# Fitting an antibody to a lysine-rich surface

How do you grip a surface crowded with lysines? Each carries a positive charge at the end of a flexible, greasy chain, and here they lie beside an arginine and a patch of valine and leucine. The site belongs to an acetolactate synthase small subunit C-terminal domain-containing protein from a marine metagenome, and the binder is an antibody Fv. All structures and binding outcomes here are computed predictions, untested by experiment.

Target: MKKLVPVHKVADFKRDDKNVIFKEMALFKVVGNNSKKEKALKACKKYNAVILDKTNRSYVIQITALRREIDIMAKNLKKFGLVSVSRTGAVAMTRGSEVFK

Starting design: VH: EVQLVESGGGVVQPGGSLRLSCVASGFTFSRYQMNWVRQAPGKGLEWVAFVFHDGSLKYYAESVRGRFTISRDDSKNTVFLQMDSLRPEDTAIYYCAKEGDPFSEDDSPNYFPHWGQGTLVTVSS VL: QSALTQPASVSGSPGQSITISCTGTSSDILGDNPVSWYRQHPGEAPKAIIFDDSKRPSGISNRFSGSKFGNTASLTISGLQAEDEADYYCAAFANVELWLFGGGTKVTVL

Modelled complex:
Amino acid sequence: MKKLVPVHKVADFKRDDKNVIFKEMALFKVVGNNSKKEKALKACKKYNAVILDKTNRSYVIQITALRREIDIMAKNLKKFGLVSVSRTGAVAMTRGSEVFK
Amino acid sequence: EVQLVESGGGVVQPGGSLRLSCVASGFTFSRYQMNWVRQAPGKGLEWVAFVFHDGSLKYYAESVRGRFTISRDDSKNTVFLQMDSLRPEDTAIYYCAKEGDPFSEDDSPNYFPHWGQGTLVTVSS
Amino acid sequence: QSALTQPASVSGSPGQSITISCTGTSSDILGDNPVSWYRQHPGEAPKAIIFDDSKRPSGISNRFSGSKFGNTASLTISGLQAEDEADYYCAAFANVELWLFGGGTKVTVL
Repeated sequence: MKKLVPVHKVADFKRDDKNVIFKEMALFKVVGNNSKKEKALKACKKYNAVILDKTNRSYVIQITALRREIDIMAKNLKKFGLVSVSRTGAVAMTRGSEVFK
Repeated sequence: EVQLVESGGGVVQPGGSLRLSCVASGFTFSRYQMNWVRQAPGKGLEWVAFVFHDGSLKYYAESVRGRFTISRDDSKNTVFLQMDSLRPEDTAIYYCAKEGDPFSEDDSPNYFPHWGQGTLVTVSS
Repeated sequence: QSALTQPASVSGSPGQSITISCTGTSSDILGDNPVSWYRQHPGEAPKAIIFDDSKRPSGISNRFSGSKFGNTASLTISGLQAEDEADYYCAAFANVELWLFGGGTKVTVL
């Protein structure tokens, strides 16, 4: 088993730093009739949402987006039967070819 | 019978703090989103704060953001509103409101079917 | 700020129909956002009378009907009765403010 290479330093990032890419994955469960479920899916469409599970009364929808976008989507989905949110928190990477400094 | 009973209102000076409680009964508390809605004397209704049924999401009106904190304790069937840095414009009757059932075909989380009687908060010097 | 506009007052005679409007101050506020309506008699907590644009909670008379077209929701009260004299509020769960209430409409029965 090979050891992970040590990282000299993890850079501290501000949430609105334009030089840093932030992404977060979330799972949303929505419950409702077909009309509510399809409206939920339509609301997620611009984030290339993936349906991970569906039943006659529910969808589980995966989205990967900015943290702010995940927050907005959770608000939007409340009206379409949002019942659960599971989210990873943001991961970050600096733009360009520089290694973390 | 669904009941929501608010308490903790009173008179406080500007900059003071109060903690409101709303004790719920007659339904499975942990199933429902809960809200605080206020009404200043002679004025309309204003939404204040929201907490998701599992406590994972909390939202606030811009007018109270950073000063008020909503929370819930499902073991006590209670929702709270901690109000800090109170201002005269926070003077109102504060209502606890239960949303409709988010899991039922015949109901919806998009309205308030049940309200408490309200508790009066007066902020004056 | 308040994003739902209602007339300050509406009046009608017993037995008549009246309509209360609720319009978003910005376009699209009421588009896909479900609207609910509340009646408040003096000294009482609000009571829900319409949800999801047009549905009635259990126990609410079919004299109350709701509709929505574009950015305007409407509450119609038919067969107006003395007990309908109250303040009426529209509300919607909107993206910016989450829950928005209209400014309220006082209904007077002549």

Residues are numbered sequentially along each chain, without an antibody numbering scheme. Each variant is built on and compared with the baseline, the best design so far.

## 1. Heavy-chain Tyr59 and light-chain Asn33

What happens with heavy-chain Tyr59 to Ile and light-chain Asn33 to Leu? Predicted affinity is lower. In the baseline, the CDR-H2 tyrosine rests against target Lys75, and the CDR-L1 asparagine hydrogen-bonds to target Lys79. Leucine's side chain cannot make that bond, but the variant has no reliable pose, and neither substitution can be blamed alone.

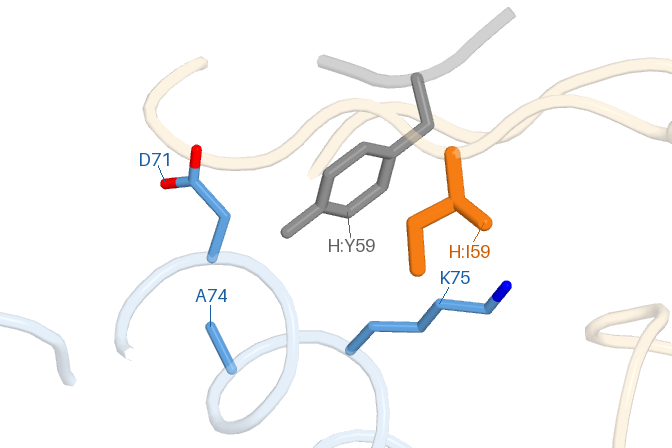
Heavy-chain Tyr59 (gray) to Ile (orange), with target Asp71, Ala74 and Lys75 in blue. The close-ups each come from a single predicted structure, whose polar contacts are dashed; the discussion ignores those that don't recur across predictions.

## 2. Heavy-chain Gln33 and Ser108

Do heavy-chain Gln33 to Glu and Ser108 to Glu suit a positive site? The pair is predicted to bind far worse. The original residues, in CDR-H1 and CDR-H3, only graze target Leu82 and Lys36 respectively, and the variant cannot be placed with confidence. Opposite charge alone seems insufficient.

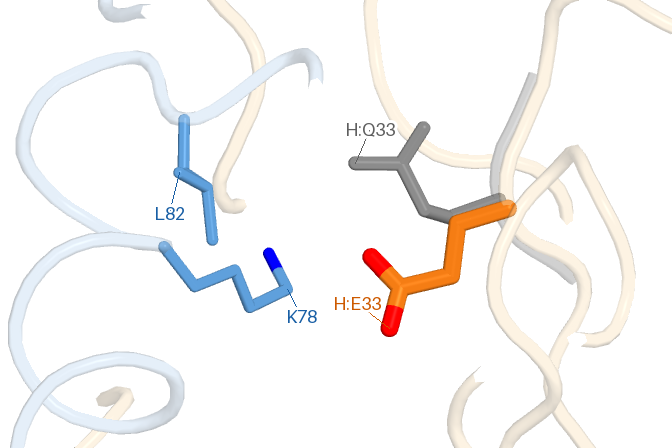
Heavy-chain Gln33 to Glu, overlaid on the baseline pose, near target Lys78 and Leu82.

## 3. Light-chain Asp52

Does light-chain Asp52 to Glu matter? It is expected to enhance affinity, and it enters the baseline. The CDR-L2 aspartate hardly reaches target Lys36, whereas glutamate forms a salt bridge with it. The charge is unchanged, so the extra methylene probably supplies the needed reach.

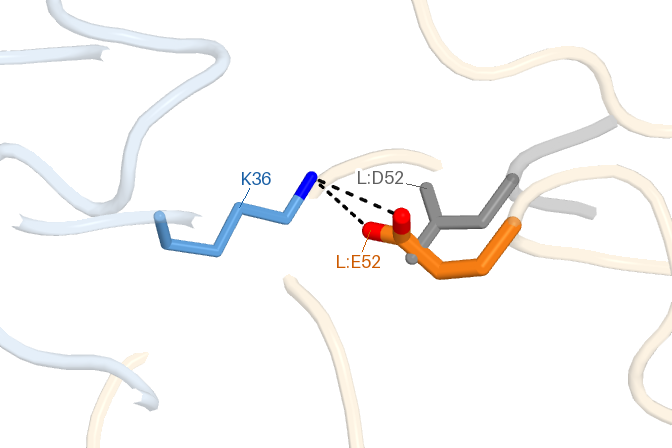
Light-chain Asp52 to Glu beside target Lys36.

## 4. Heavy-chain Phe52

How does heavy-chain Phe52 to Leu fare? It comes out behind in the prediction. The CDR-H2 ring covers target Leu82 and Val83, while leucine keeps only Val83 and the pose shifts. The smaller side chain appears to fill this hydrophobic patch less well.

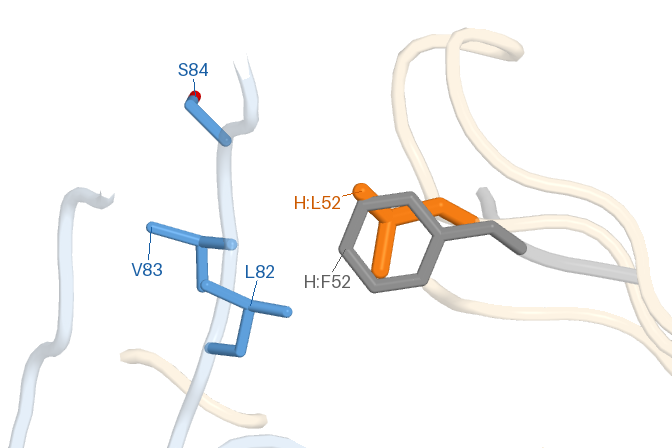
Heavy-chain Phe52 to Leu with target Leu82, Val83 and Ser84.

## 5. Light-chain Phe93

What does light-chain Phe93 to Tyr do? The modelled interaction gets stronger, and the substitution is kept. The CDR-L3 ring still lies against target Lys78 and Lys79 and gains a hydrogen bond to Lys78. Light-chain Leu98 also meets Lys78, although heavy-chain Asn110 loses its packing and light-chain Asn95 its hydrogen bond at target Lys79. Tyrosine plausibly suits lysines because both combine nonpolar surface with a polar tip.

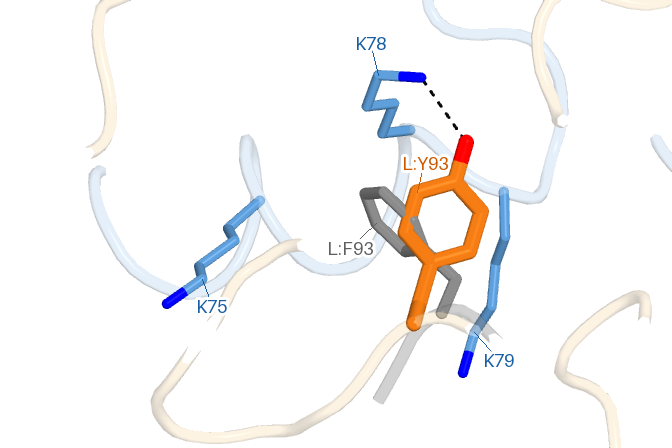
Light-chain Phe93 to Tyr among target Lys75, Lys78 and Lys79.

## 6. Heavy-chain Asn110

What comes of lengthening an amide, heavy-chain Asn110 to Gln? Predicted affinity falls sharply. The CDR-H3 asparagine hydrogen-bonds to the backbone of target Lys79, and with glutamine no dependable pose emerges. A backbone partner has little freedom to move, so this bond may require an exact length.

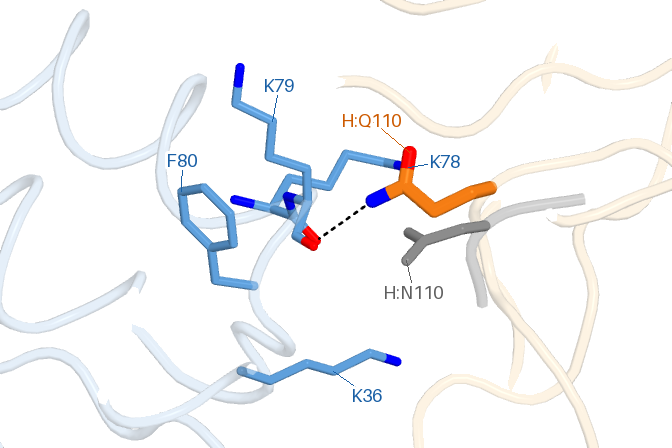
Heavy-chain Asn110 to Gln near target Lys36, Lys78, Lys79 and Phe80.

## 7. Light-chain Asn95

And removing a side chain, with light-chain Asn95 to Gly? Predicted affinity is about the same, so the baseline stays. This CDR-L3 position skims target Lys75 before, and Lys75 and Asn76 after. Elsewhere, light-chain Tyr93 gains contact with target Lys75 while light-chain Asp32 loses its salt bridge to target Lys39, changes that may offset each other.

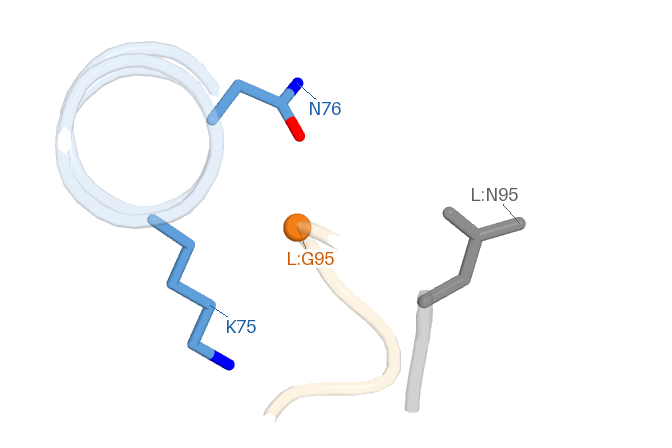
Light-chain Asn95 to Gly by target Lys75 and Asn76, with the baseline overlaid on the new pose.

## 8. Heavy-chain Tyr59

How does an acid do in CDR-H2, as heavy-chain Tyr59 to Asp? It is predicted to bind much worse. Aspartate still touches target Lys75 and even adds a salt bridge. Among other rearrangements, however, heavy-chain Pro109 loses its backbone hydrogen bond to target Lys78, and light-chain Asp32 parts from target Lys39. The ring may help seat the wider interface.

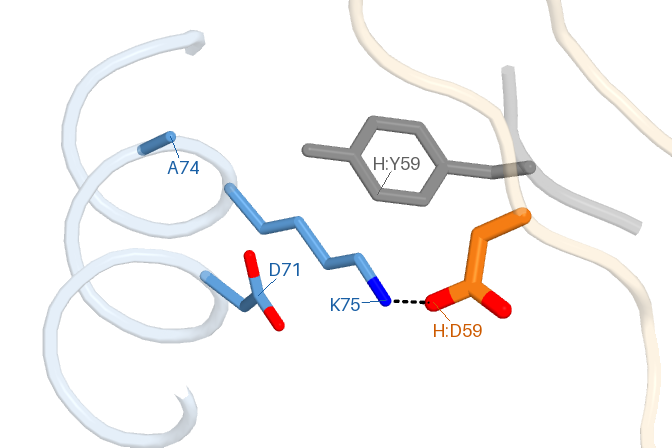
Heavy-chain Tyr59 to Asp with target Asp71, Ala74 and Lys75.

## 9. Heavy-chain Asp101 and light-chain Pro34

What follows from heavy-chain Asp101 to Ser with light-chain Pro34 to Asp? The pair comes out ahead in the prediction and becomes the baseline. In CDR-L1, a proline that brushed target Lys79 gives way to an aspartate that forms a salt bridge with target Lys36.

Heavy-chain position 101 has no lasting target contact in either form, but its neighbour Pro102 now lies against target Val31 and Gly81 and takes over from heavy-chain Phe103 a backbone hydrogen bond to target Arg57. Either substitution, or both, could account for the gain.

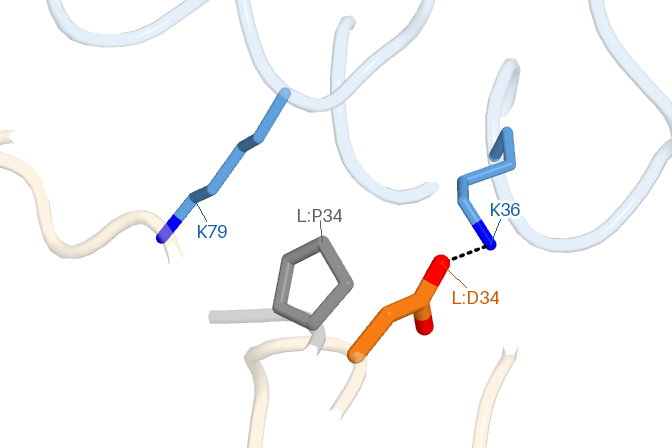
Light-chain Pro34 to Asp with target Lys36 and Lys79.

## 10. Heavy-chain Pro102

Does more bulk help, as in heavy-chain Pro102 to Trp? It is expected to reduce affinity. Tryptophan hydrogen-bonds to the backbone of target Val31 and spreads onto Gly32 and Lys36, but gives up proline's contacts with target Val83 and Arg57. Proline's rigid shaping of CDR-H3 may be worth more than the added surface.

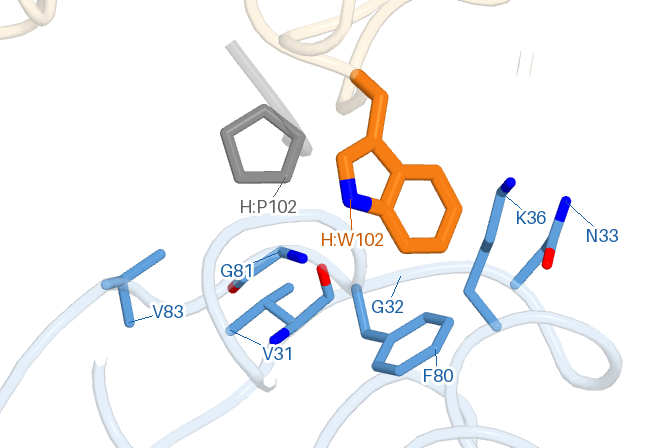
Heavy-chain Pro102 to Trp amid target Val31, Gly32, Lys36, Gly81 and Val83.

## 11. Light-chain Asp34

Is a longer acid useful in light-chain Asp34 to Glu? The prediction is essentially level, and aspartate stays. Both acids pair with target Lys36. Light-chain Glu52, whose bridge to that lysine is absent from the baseline, regains it here without evident benefit.

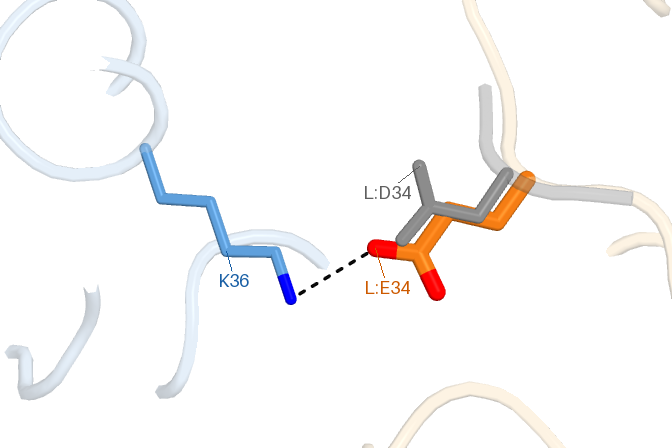
Light-chain Asp34 to Glu beside target Lys36.

## 12. Heavy-chain Phe103

What if a CDR-H3 ring becomes an acid, heavy-chain Phe103 to Glu? Predicted affinity hardly moves, and the baseline is retained. Phenylalanine leans on target Val31 and Val83, whereas glutamate has only glancing contact with target Val31 and Arg57. The contacts do not explain why the lost packing costs so little.

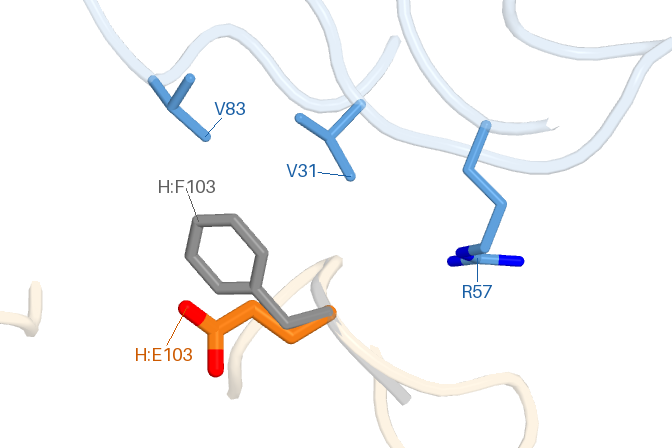
Heavy-chain Phe103 to Glu near target Val31, Arg57 and Val83.

## 13. Heavy-chain Pro102 and light-chain Tyr93

How do heavy-chain Pro102 to Arg and light-chain Tyr93 to Lys fare together? They come out far behind in the prediction, with no trustworthy pose. The proline had engaged target Val31, Arg57, Gly81 and Val83, and the tyrosine target Lys78, Lys79 and the Lys75 backbone. Charge repulsion and lost packing are both plausible, but the two substitutions cannot be separated.

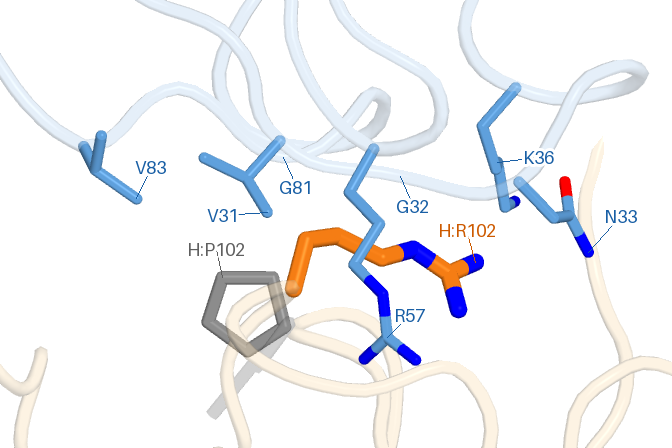
Heavy-chain Pro102 to Arg with target Val31, Lys36, Arg57, Gly81 and Val83.

## 14. Heavy-chain Pro102

What about heavy-chain Pro102 to Lys alone? The modelled interaction gets much weaker. Lysine runs along target Gly81, Leu82 and Val83, but the contact with target Val31 and the backbone bond to Arg57 disappear. As with tryptophan, the loop may miss proline's constraint, and positive charge probably adds to the cost.

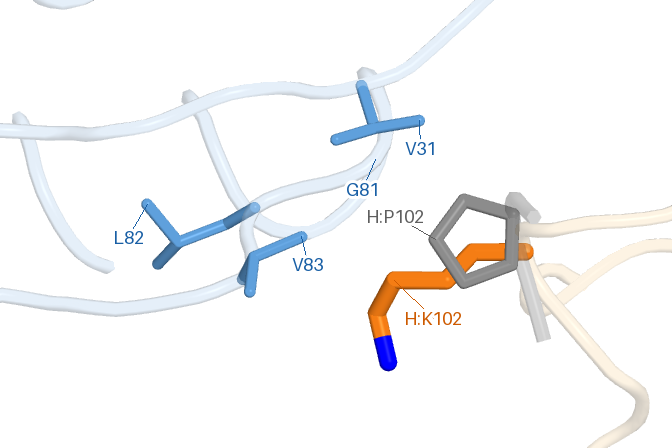
Heavy-chain Pro102 to Lys with target Val31, Gly81, Leu82 and Val83.

## 15. Heavy-chain Leu57

Where does heavy-chain Leu57 to Lys lead? It is expected to reduce affinity greatly. The CDR-H2 leucine sits against target Ala74, and the variant's placement is uncertain. A likely reason is that a positive charge replaces a nonpolar contact close to the target's lysines.

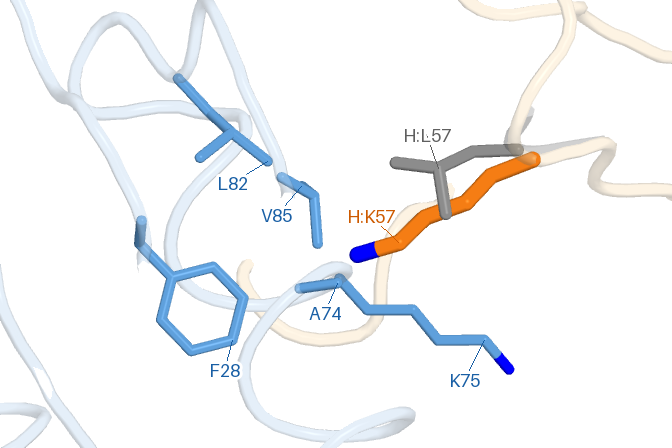
Heavy-chain Leu57 to Lys, overlaid on the baseline pose, near target Ala74, Lys75, Leu82 and Val85.

## 16. Heavy-chain Phe103

What does CDR-H3 make of heavy-chain Phe103 to Pro? Predicted affinity is far lower. Proline keeps target Val83 but loses Val31, and the pose shifts. New contacts form elsewhere, yet heavy-chain Pro102 lets go of target Val31, Arg57 and Gly81. Since glutamate is tolerated here, a distorted backbone is a likelier cause than the missing ring.

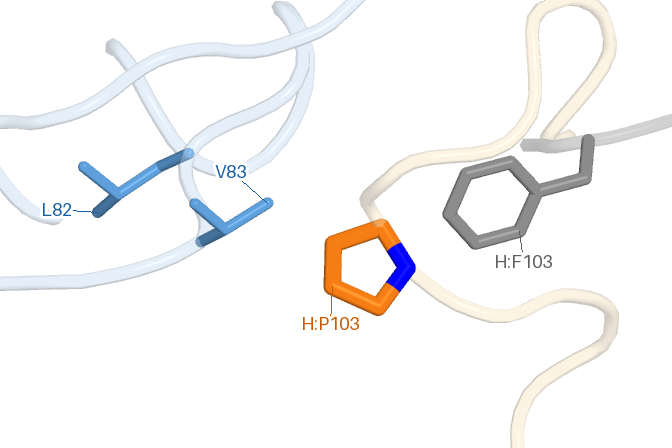
Heavy-chain Phe103 to Pro by target Leu82 and Val83, with the baseline overlaid on the new pose.

## 17. Heavy-chain Phe103

Does a hydroxyl count in heavy-chain Phe103 to Tyr? The variant is predicted to bind about equally well and is not carried forward. Either ring rests on target Val31 and Val83, and the hydroxyl gains no hydrogen bond to the target.

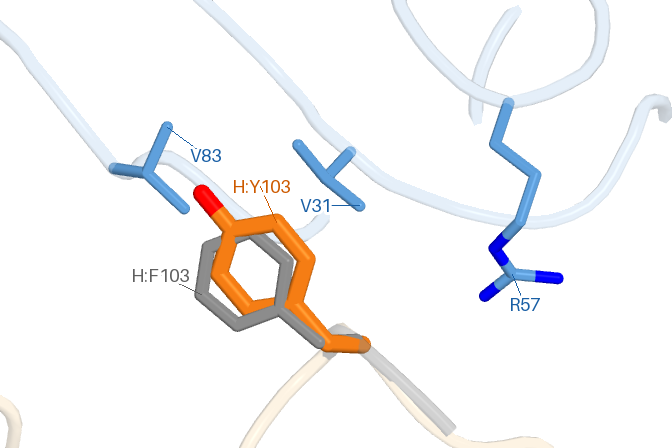
Heavy-chain Phe103 to Tyr near target Val31, Arg57 and Val83.

## 18. Heavy-chain Phe52 and light-chain Asp32

What results from two enlargements, heavy-chain Phe52 to Trp and light-chain Asp32 to Glu? The modelled interaction weakens markedly. Tryptophan covers target Leu82 and Val83 as phenylalanine does, while the CDR-L1 acid still grazes target Lys79 but no longer Lys39. These small differences neither explain the drop nor single out a substitution.

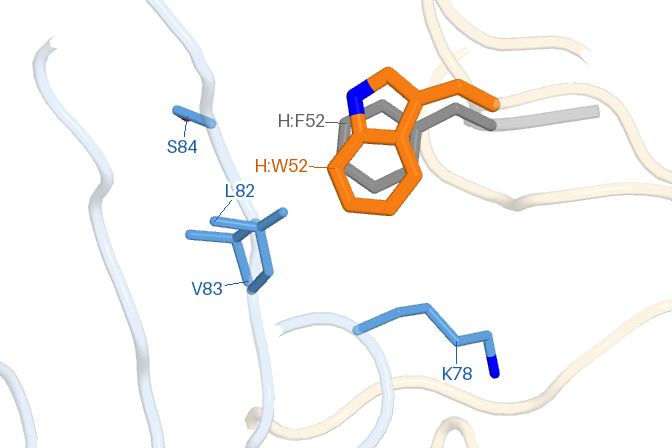
Heavy-chain Phe52 to Trp with target Lys78, Leu82, Val83 and Ser84.

## What this target wants

The best design is variant 9, which carries light-chain Asp52 to Glu, Phe93 to Tyr and Pro34 to Asp, plus heavy-chain Asp101 to Ser. It is predicted to bind far better than the start, with a confidently modelled interface.

Final design: VH: EVQLVESGGGVVQPGGSLRLSCVASGFTFSRYQMNWVRQAPGKGLEWVAFVFHDGSLKYYAESVRGRFTISRDDSKNTVFLQMDSLRPEDTAIYYCAKEGSPFSEDDSPNYFPHWGQGTLVTVSS VL: QSALTQPASVSGSPGQSITISCTGTSSDILGDNDVSWYRQHPGEAPKAIIFEDSKRPSGISNRFSGSKFGNTASLTISGLQAEDEADYYCAAYANVELWLFGGGTKVTVL

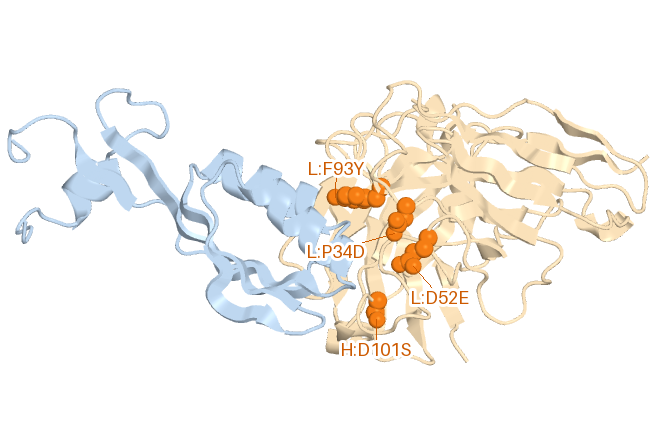
The final complex, with the target pale blue, the binder pale orange and the substituted side chains as orange spheres.

Along the target's lysines, the predictions favor aromatic rings: heavy-chain Tyr59 on Lys75, heavy-chain Phe50 on Lys78, and light-chain Tyr93 across Lys78 and Lys79. They also favor well-placed acids, with heavy-chain Glu99 meeting target Lys78, and Asp or Glu at light-chain 34 meeting target Lys36. Glu is preferred at light-chain 52, although its bridge does not persist in the final model.

On the nonpolar patch, the predictions favor heavy-chain Phe52, Leu57 and Pro102, and at the target's Lys79 backbone, the short amide of heavy-chain Asn110. Heavy-chain 103 is more forgiving, accepting Phe, Tyr or Glu, and light-chain 95 tolerates Gly.

They disfavor new positive charges at the interface, proline at heavy-chain 103, and acids added on charge alone, including one that trades the heavy-chain Tyr59 ring for a salt bridge.